Student: The target is an XRE family transcriptional regulator, possibly one domain of it, and the binder is a nanobody. Both chains are numbered sequentially, not by an antibody scheme.
Target: MSSVRTNTMVLKNRVREFTENKGITIYKFAKDVGISFNTGYRLSNDPTHLPSITVLEAICDYYKVDPNEIIYRID
Starting nanobody, the first incumbent: QVQLVESGGGSVQAGGSLRLSCAASGYTFSINVLGWFRQAPGKEREGVAALDTGDGDTYYADSVKGRFTVSLDNAKNTVYLQMNSLKPEDTALYYCAAFVLLRTSSGGITSADYWGQGTQVTVSA

Computed backbone of the complex, before any changes:
């Protein structure tokens, strides 16, 4: 059985925090990494929305960061 | 307090055109992005078009590319959405939105969104 008490592990995105730390808009973020502006908007406004593998790769490739900068687990 | 006031909504037959306006006021900071979102009954709100006020870059949903044009009149602090070749699926409540980057008291950056009350666009077959 799982190591969690009564809850399952949940992954969330931290794109809003990521763009805030860089001082850029989510719209510039989306354009720079090559994703649609609606995808960028949703990532910024819904932490429960997970990027696809392709989107995650695009973000990580552009900014030269590991996935843990973009998604994280909640215990 | 940022205020966004939309106008220009209405009813039109498919193939027609409408021009939406959004006047922005009530702020002492620079707005970074002005744009248009829409929400049809039973659907999530989606971005339609947006304009970066710093470099003039524009952004469009795939469903409206080639038909809609977003523009800004800096002198009037007014963003426009020219909607041509309207389709029944464009029927929705259209919201003006402003996206702002703000410096916090701790020296960091936070982002804020401001929304108008919306203007209805109805496109009949």
């Amino acid at each position: 059985m799982s190591s969690v008490r009564t809850n399952t592990m949940v992954l969330k995105n931290r794109v809003r925090e990521f763009t805030e730390n860089k001082g850029i808009t989510i719209y510039k973020f989306a354009k720079d990494v090559g994703i649609s502006f609606n995808t960028g908007y949703r990532l910024s406004n819904d932490p429960t929305h997970l990027p696809s593998i392709t989107v995650l790769e695009a973000i990580c490739d552009y900014y030269k960061v590991d996935p843990n900068e973009i998604i994280y687990r909640i215990d | 307090q940022v205020q966004l006031v939309e106008s220009g909504g209405g009813s039109v037959q498919a193939g027609g055109s409408l021009r939406l306006s959004c006047a922005a006021s009530g702020y002492t900071f620079s707005i970074n992005v002005l744009g248009w979102f829409r929400q049809a009954p039973g659907k999530e709100r989606e971005g339609v078009a947006a304009l970066d006020t710093g470099d003039g870059d524009t952004y469009y949903a795939d469903s409206v590319k080639g038909r809609f044009t977003v523009s800004l009149d800096n002198a009037k602090n007014t963003v426009y959405l020219q909607m041509n070749s309207l389709k029944p699926e464009d029927t929705a409540l259209y919201y003006c939105a402003a996206f702002v980057l703000l410096r916090t008291s701790s020296g960091g950056i936070t982002s804020a969104d401001y929304w108008g009350q919306g203007t209805q666009v109805t496109v009949s077959a």

Tutor: The structures here are computed models, and whether a mutation raises, lowers or preserves binding is likewise a computed judgement, not a measurement.

Student: Does Y59F/S111R/D113S render the nanobody less effective at binding the target, by prediction?

Tutor: Yes, less effective, so the incumbent stays. In CDR2, Phe59 keeps Tyr59's contacts with the target's Tyr27, Lys31 and Phe37. In CDR3, Ser111 hydrogen-bonds to the target's Glu20; Arg111 reaches the target's Ser44 and Asn45 instead, but sits near its Arg16. That like charge may hurt, though three mutations share the result. Asp113, only grazing the target's Arg16 and Asn45, becomes a Ser without steady contact.

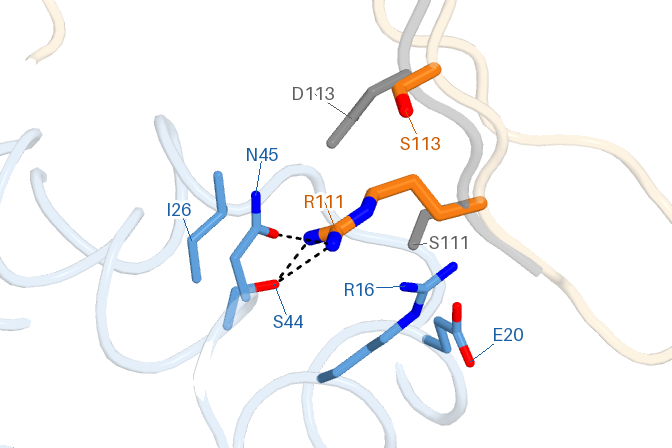
Close-up of S111R and D113S, old side chains gray, new ones orange, and target residues including Arg16, Glu20 and Asn45 blue. Dashes in these pictures mark polar contacts in a single prediction; only those that persist from model to model count as bonds in the text.

Student: I would like to ask, if you don't mind, whether S111Y alone is bad news for predicted binding.

Tutor: Yes, it's bad news in the model, and the incumbent stands. Residue 111's backbone still hydrogen-bonds to the target's Arg16 and Glu20, and Tyr111 adds packing against Arg16, Thr25 and Ile26. What disappears is Ser111's side-chain hydrogen bond to Glu20. Presumably the extra bulk doesn't repay that loss.

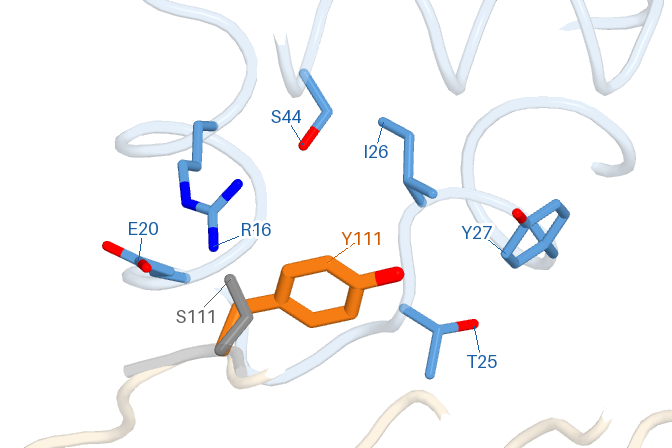
Close-up of S111Y beside the target's Arg16, Glu20, Thr25 and Ile26.

Student: Would D57E/S111I/D113E be considered an affinity-maturing change, going by the predictions?

Tutor: No, it is predicted to erode affinity badly, so it is dropped. Glu57 in CDR2 preserves Asp57's salt bridge with the target's Lys31, and Glu113 gains one with the target's Arg16. Ile111 keeps the backbone hydrogen bonds but loses the side-chain one to Glu20, which a greasy side chain cannot make. That may contribute, though the three mutations can't be separated. The nanobody's Ile109 also leaves the target's Gly23.

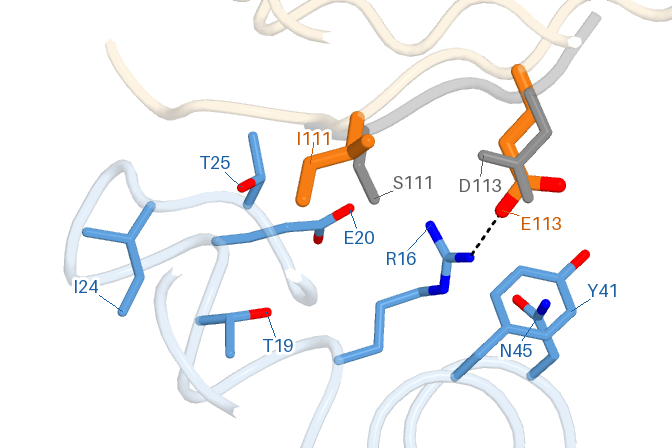
Close-up of S111I and D113E near the target's Arg16, Glu20 and Asn45.

Student: I'm working through a panel of designs and would appreciate your view: does A50Y/F99E make the nanobody stick better in the model?

Tutor: No, it makes predicted binding worse, and the incumbent remains. In CDR2, Tyr50 keeps Ala50's contact with the target's Tyr27 and adds Phe37. In CDR3, Phe99 rests on Tyr27; Glu99 instead hydrogen-bonds to the target's Tyr41 and to the backbone of Ile26 and Tyr27. Those bonds look attractive, but burying a charge among aromatic rings is probably costly. Ser111 also loses its packing against Glu20.

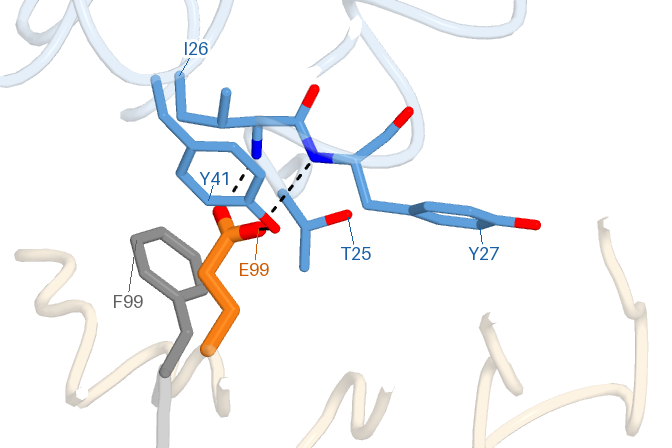
Close-up of F99E with the target's Thr25, Ile26, Tyr27 and Tyr41.

Student: Is L101P/D113S expected to be affinity-enhancing or affinity-reducing?

Tutor: Expected to be strongly reducing, so neither mutation is kept. CDR3's Leu101 nestles against the target's Ile24 and Thr25. With Pro101 and Ser113 in place, the model can no longer settle on a reliable binding arrangement. Proline is smaller and stiffens the loop, a likely but unproven cause, since the two mutations come together.

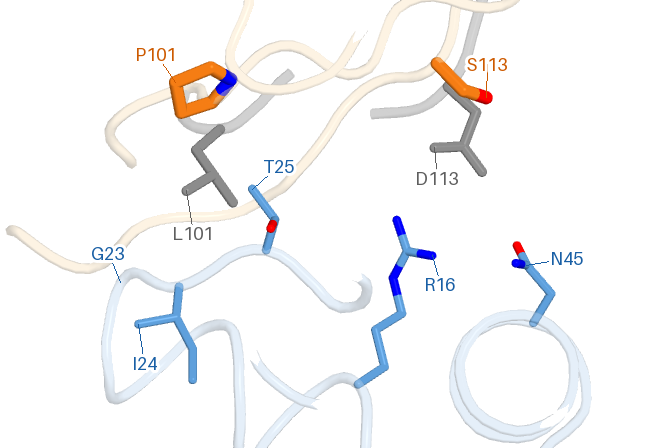
Close-up of L101P and D113S near the target's Arg16, Gly23, Ile24 and Thr25.

Student: Characterise the predicted effect of A50G/F99W on binding to the target.

Tutor: Unfavourable: modelled binding suffers, and the incumbent holds. Gly50 has no side chain to press on the target's Tyr27, so only a faint contact survives. Trp99 stays aromatic but moves from Tyr27 to the target's Tyr41. Tyr59 gains a backbone hydrogen bond to Tyr27, evidently too little. Lost packing at Tyr27 is a plausible reason, without saying which mutation matters more.

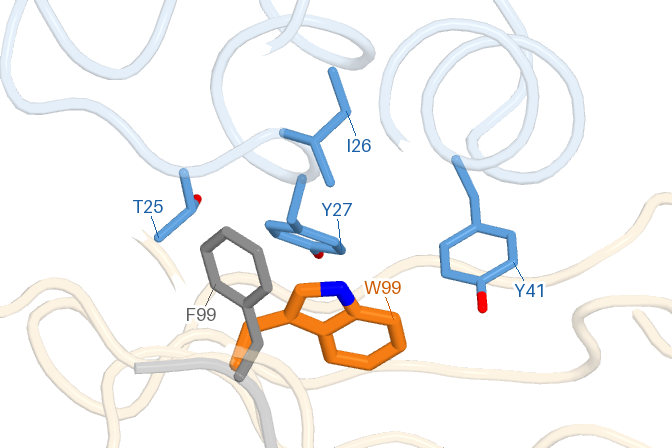
Close-up of F99W with the target's Thr25, Ile26, Tyr27 and Tyr41.

Student: Does G54S/L102R/T104G render the nanobody less effective, as predicted?

Tutor: No; about equally effective by prediction, and the incumbent is retained. Position 54 in CDR2 and positions 102 and 104 in CDR3 have no steady target contact before or after, which fits the flat result. Nearby, Ala50 picks up the target's Phe37, while Ile109 swaps Gly23 for Glu20.

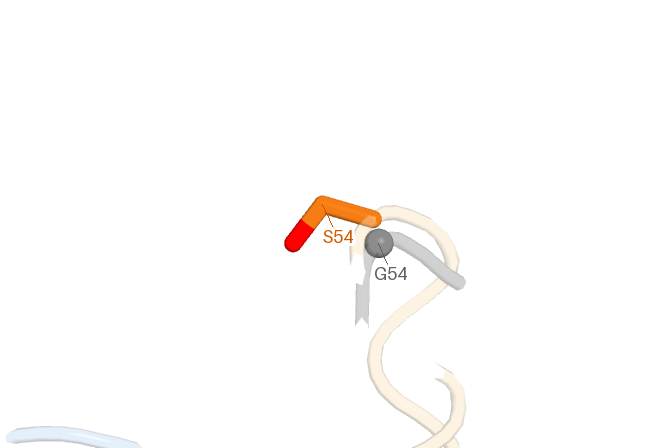
Close-up of G54S, with no target residue near enough to be drawn.

Student: Is N32Y/L101F bad news for predicted binding, if I may ask?

Tutor: Yes, bad news, and the incumbent survives. In CDR1, Asn32 leans on the target's Thr25, but Tyr32 only grazes it. Phe101 keeps Ile24 and Thr25 and adds the target's Glu20 and Gly23; Ala50 also gains Phe37, while Ile109 loses Gly23. On balance, these contacts don't explain the decline.

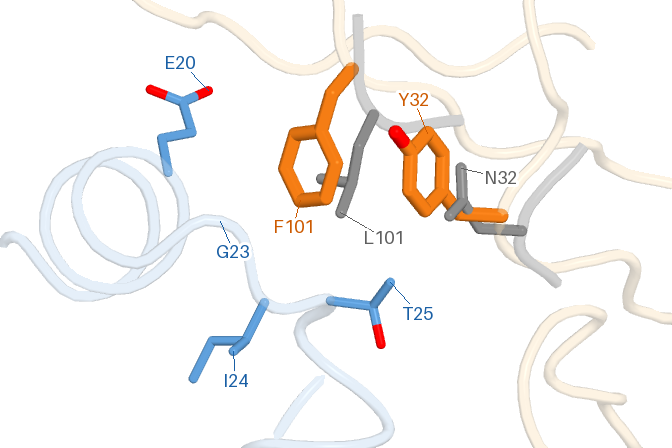
Close-up of N32Y and L101F around the target's Glu20, Gly23, Ile24 and Thr25.

Student: Would F99Y/T110V count as affinity-maturing in the predictions?

Tutor: No, predicted affinity erodes severely, so the mutant is rejected. Tyr99 differs from Phe99 by one hydroxyl, yet the model finds no dependable placement for this pair. Thr110, also in CDR3, only brushes the target's Glu20 beforehand. Added polarity where Phe99 meets Tyr27 may be unwelcome, but T110V is not ruled out as a contributor.

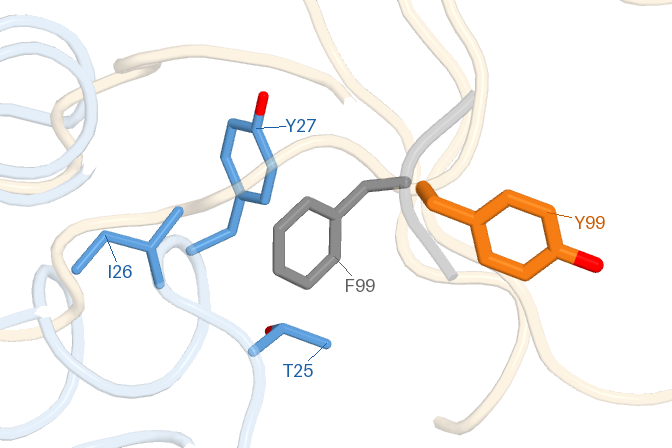
Close-up of F99Y, laid onto the earlier design's pose, by the target's Thr25, Ile26 and Tyr27.

Student: And F99A by itself: does it make the nanobody stick better in the model?

Tutor: No, it makes predicted binding much worse, and Phe99 stays. Here the mutation stands alone, so the loss belongs to it. Ala99 lacks the ring that lies against the target's Tyr27, and the modelled complex loses its dependable arrangement. The missing aromatic bulk is the likely reason.

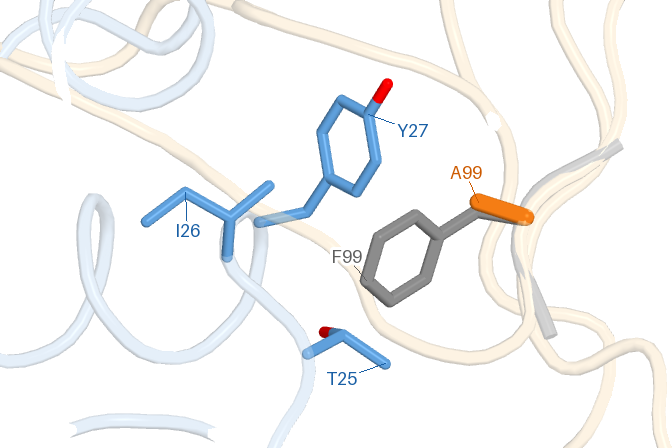
Close-up of F99A, laid onto the earlier design's pose, by the target's Thr25, Ile26 and Tyr27.

Student: Is N32L/A50P expected to enhance affinity or reduce it?

Tutor: Expected to reduce it greatly; the incumbent is unchanged. Leu32 keeps the target's Thr25, and Pro50 touches both Tyr27 and Phe37. Leu101 gains Gly23 and Asp113 hydrogen-bonds to Tyr41. Against that, the nanobody's own framework Phe37 loses the target's Tyr41, and Ile109 loses Gly23. Contacts alone don't account for so large a drop; proline's rigidity at position 50 is one possibility.

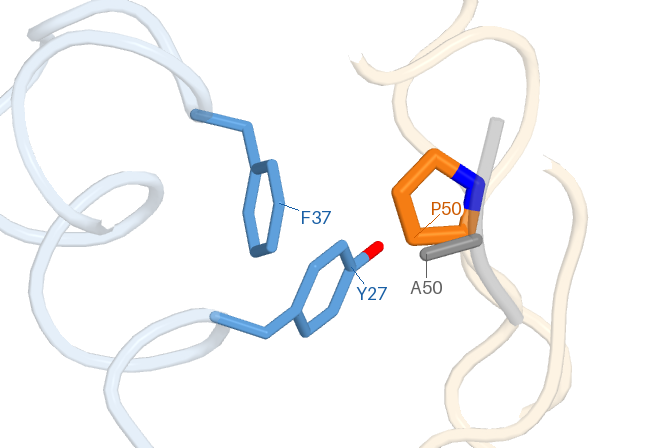
Close-up of A50P with the target's Tyr27 and Phe37.

Student: Characterise the effect of V33F/D57S/Y59N on predicted binding.

Tutor: Unfavourable: it suffers, and the incumbent stays. In CDR1, Phe33 keeps the target's Tyr27 but drops Thr25. Ser57 replaces a salt bridge to Lys31 with a hydrogen bond, although neighbouring Asp55 forms a salt bridge there. Asn59 keeps only Phe37, losing Tyr27 and Lys31. Leu101 gains Gly23. Losing an aromatic ring at 59 and a charge at 57 plausibly hurts, but the shares are unknown.

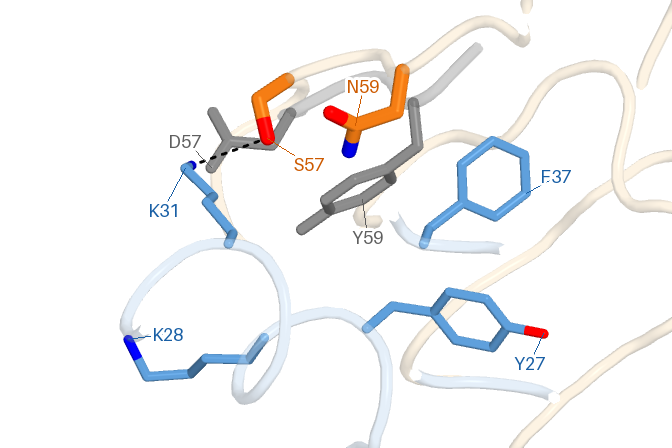
Close-up of D57S and Y59N near the target's Tyr27, Lys31 and Phe37.

Student: Does G108R/T110I render the nanobody less effective at binding, by prediction?

Tutor: No, more effective, so both mutations carry forward in a new incumbent. Oddly, CDR3's Arg108 has no steady target contact, as with Gly108, and Ile110 merely skims Glu20, as Thr110 does. Elsewhere, the nanobody's Glu44 forms a salt bridge with the target's Arg42, and Asp57's backbone hydrogen-bonds to Tyr27. Direct contacts at the mutated sites don't explain the gain.

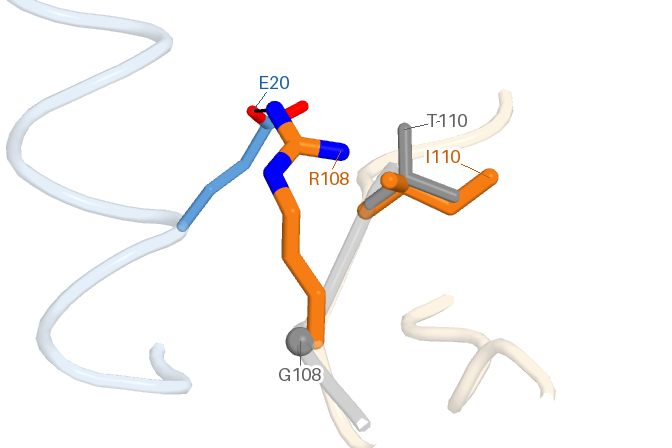
Close-up of G108R and T110I with the target's Glu20.

Student: On that incumbent, is F99P/S111V bad news for predicted binding?

Tutor: Yes, very bad news, and the incumbent is kept. Its Phe99 now rests on the target's Phe37 and Tyr41, while Ser111 packs against Glu20 and makes backbone hydrogen bonds to Arg16 and Glu20. With Pro99 and Val111, the model offers no credible binding arrangement. Pro99 removes the aromatic ring, a probable factor, but the pair can't be untangled.

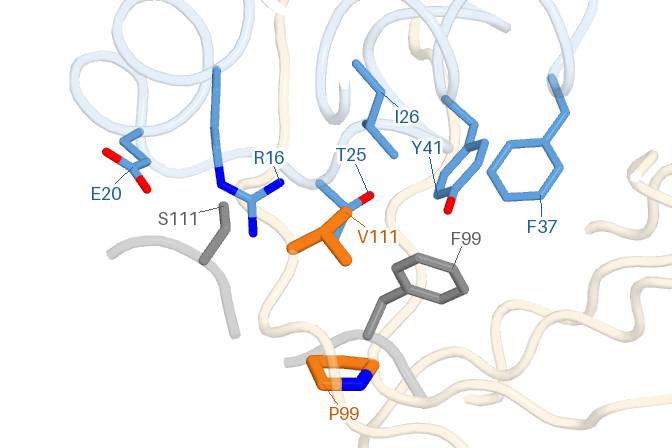
Close-up of F99P and S111V, laid onto the earlier design's pose, near the target's Arg16, Glu20, Phe37 and Tyr41.

Student: Would F99R alone be considered affinity-maturing by the model?

Tutor: No, it is predicted to erode affinity drastically, so Phe99 stays again. Arg99 puts a positive charge where an aromatic ring meets the target's Phe37 and Tyr41, and the modelled placement becomes unreliable. Charge in a greasy setting is the likely problem, and this time no other mutation shares the blame.

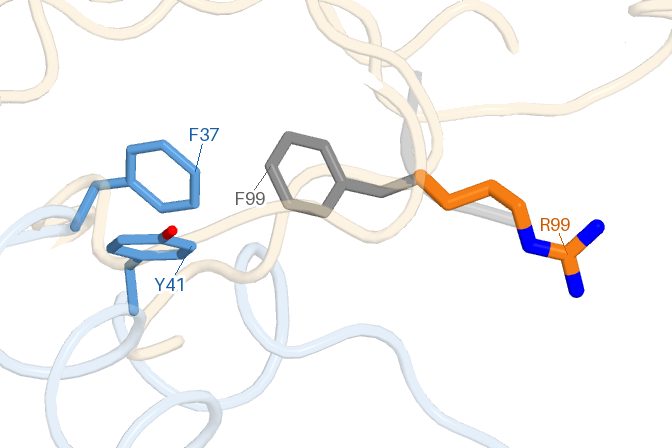
Close-up of F99R, laid onto the earlier design's pose, by the target's Phe37 and Tyr41.

Student: Does D113F make the nanobody stick better, in the model's view?

Tutor: Yes, it improves predicted binding and becomes part of the new incumbent. Asp113 has a salt bridge with the target's Arg16; Phe113 gives it up to pack against Ile26, Tyr27 and Tyr41. Phe99 also gains Thr25 and Ile26, and Tyr59 gains Lys31. There are losses: Asn32 leaves Thr25, Asp52 leaves Tyr27, and Asp57's backbone hydrogen bond to Tyr27 goes. Greasy, aromatic contact apparently outweighs them.

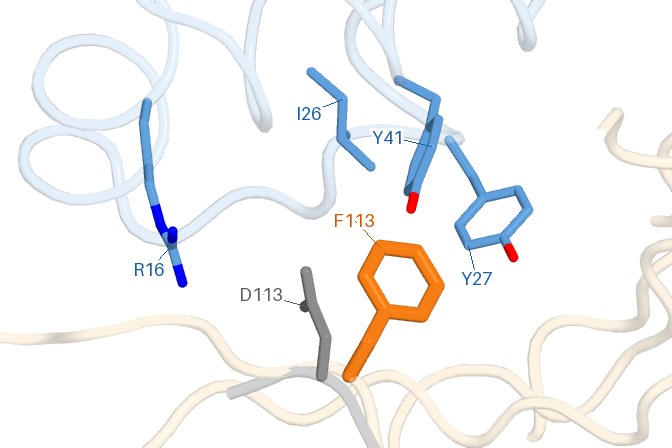
Close-up of D113F with the target's Arg16, Ile26, Tyr27 and Tyr41.

Student: Is N32D/S111G expected to be affinity-enhancing or affinity-reducing?

Tutor: Expected to be reducing, so the incumbent holds. Asp32 grazes Thr25 just as Asn32 does. Gly111 retains the backbone hydrogen bonds to Arg16 and Glu20, but without a side chain it loses Ser111's own hydrogen bonds to both and its packing on Glu20. That probably matters, though N32D comes along with it. Leu101 also loses Gly23.

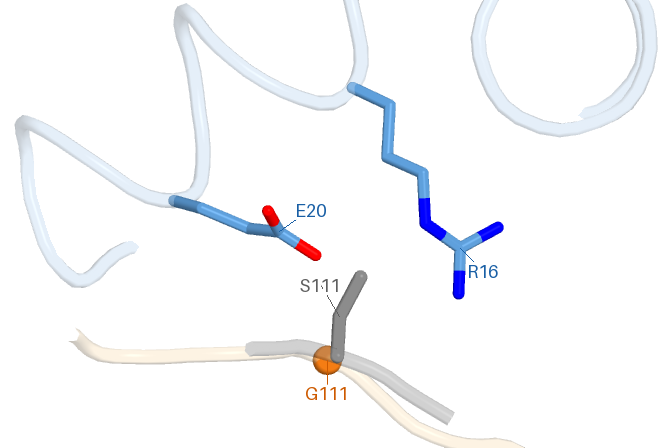
Close-up of S111G with the target's Arg16 and Glu20.

Student: Characterise the predicted effect of A50M/Y59W/F113M.

Tutor: Favourable: modelled binding improves, and all three mutations enter the new incumbent. Met50 keeps Tyr27 and adds the target's Phe37. Trp59 keeps Tyr27, gives up Lys31, and gains Phe37, Asn38 and a backbone hydrogen bond to Tyr27. Met113 retains only Tyr41 of Phe113's contacts. Asn32, Asp52 and Asp57 recover their lost contacts, while Phe99 loses Thr25 and Tyr27, and Leu101 loses Gly23. Larger greasy side chains at 50 and 59 may help, but the mutations aren't tested apart.

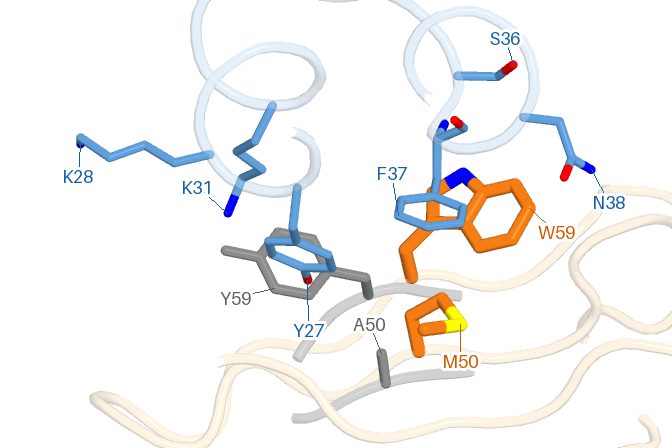
Close-up of A50M and Y59W with the target's Tyr27, Lys31, Phe37 and Asn38.

Student: Which design is best overall, then?

Tutor: This last incumbent, predicted to bind far better than the start. It carries A50M, Y59W, G108R, T110I and D113M.
Best design: QVQLVESGGGSVQAGGSLRLSCAASGYTFSINVLGWFRQAPGKEREGVAMLDTGDGDTWYADSVKGRFTVSLDNAKNTVYLQMNSLKPEDTALYYCAAFVLLRTSSGRIISAMYWGQGTQVTVSA

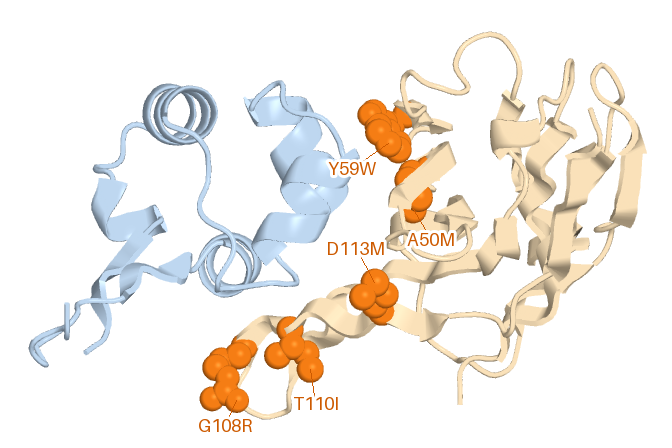
The whole final complex, target pale blue and nanobody pale orange, with side chains that differ from the start as orange spheres.

Student: So what does this target want from a binder?

Tutor: The predictions favor a greasy, aromatic surface against the target's Tyr27, Phe37 and Tyr41, with polar contacts at its edges. Keep Phe99: every replacement tried there sits in a losing mutant, and Ala and Arg fail alone. At 113, Phe beats Asp on its own; Met arrives only within a winning group. Met50 and Trp59 share that same doubt, but Gly or Pro at 50 and Asn at 59 appear only in losing mutants.

Keep Ser111, small and able to hydrogen-bond near Arg16 and Glu20; Tyr fails there alone, and Arg, Ile, Val and Gly fail in company. Leu101 against Ile24 and Thr25, and acidic Asp57 facing Lys31, also look worth keeping, though their replacements are never tested singly. Avoid charge at 99, and be wary of proline at 50, 99 and 101. Finally, G108R/T110I is a reminder that a predicted gain can come without an obvious contact to explain it.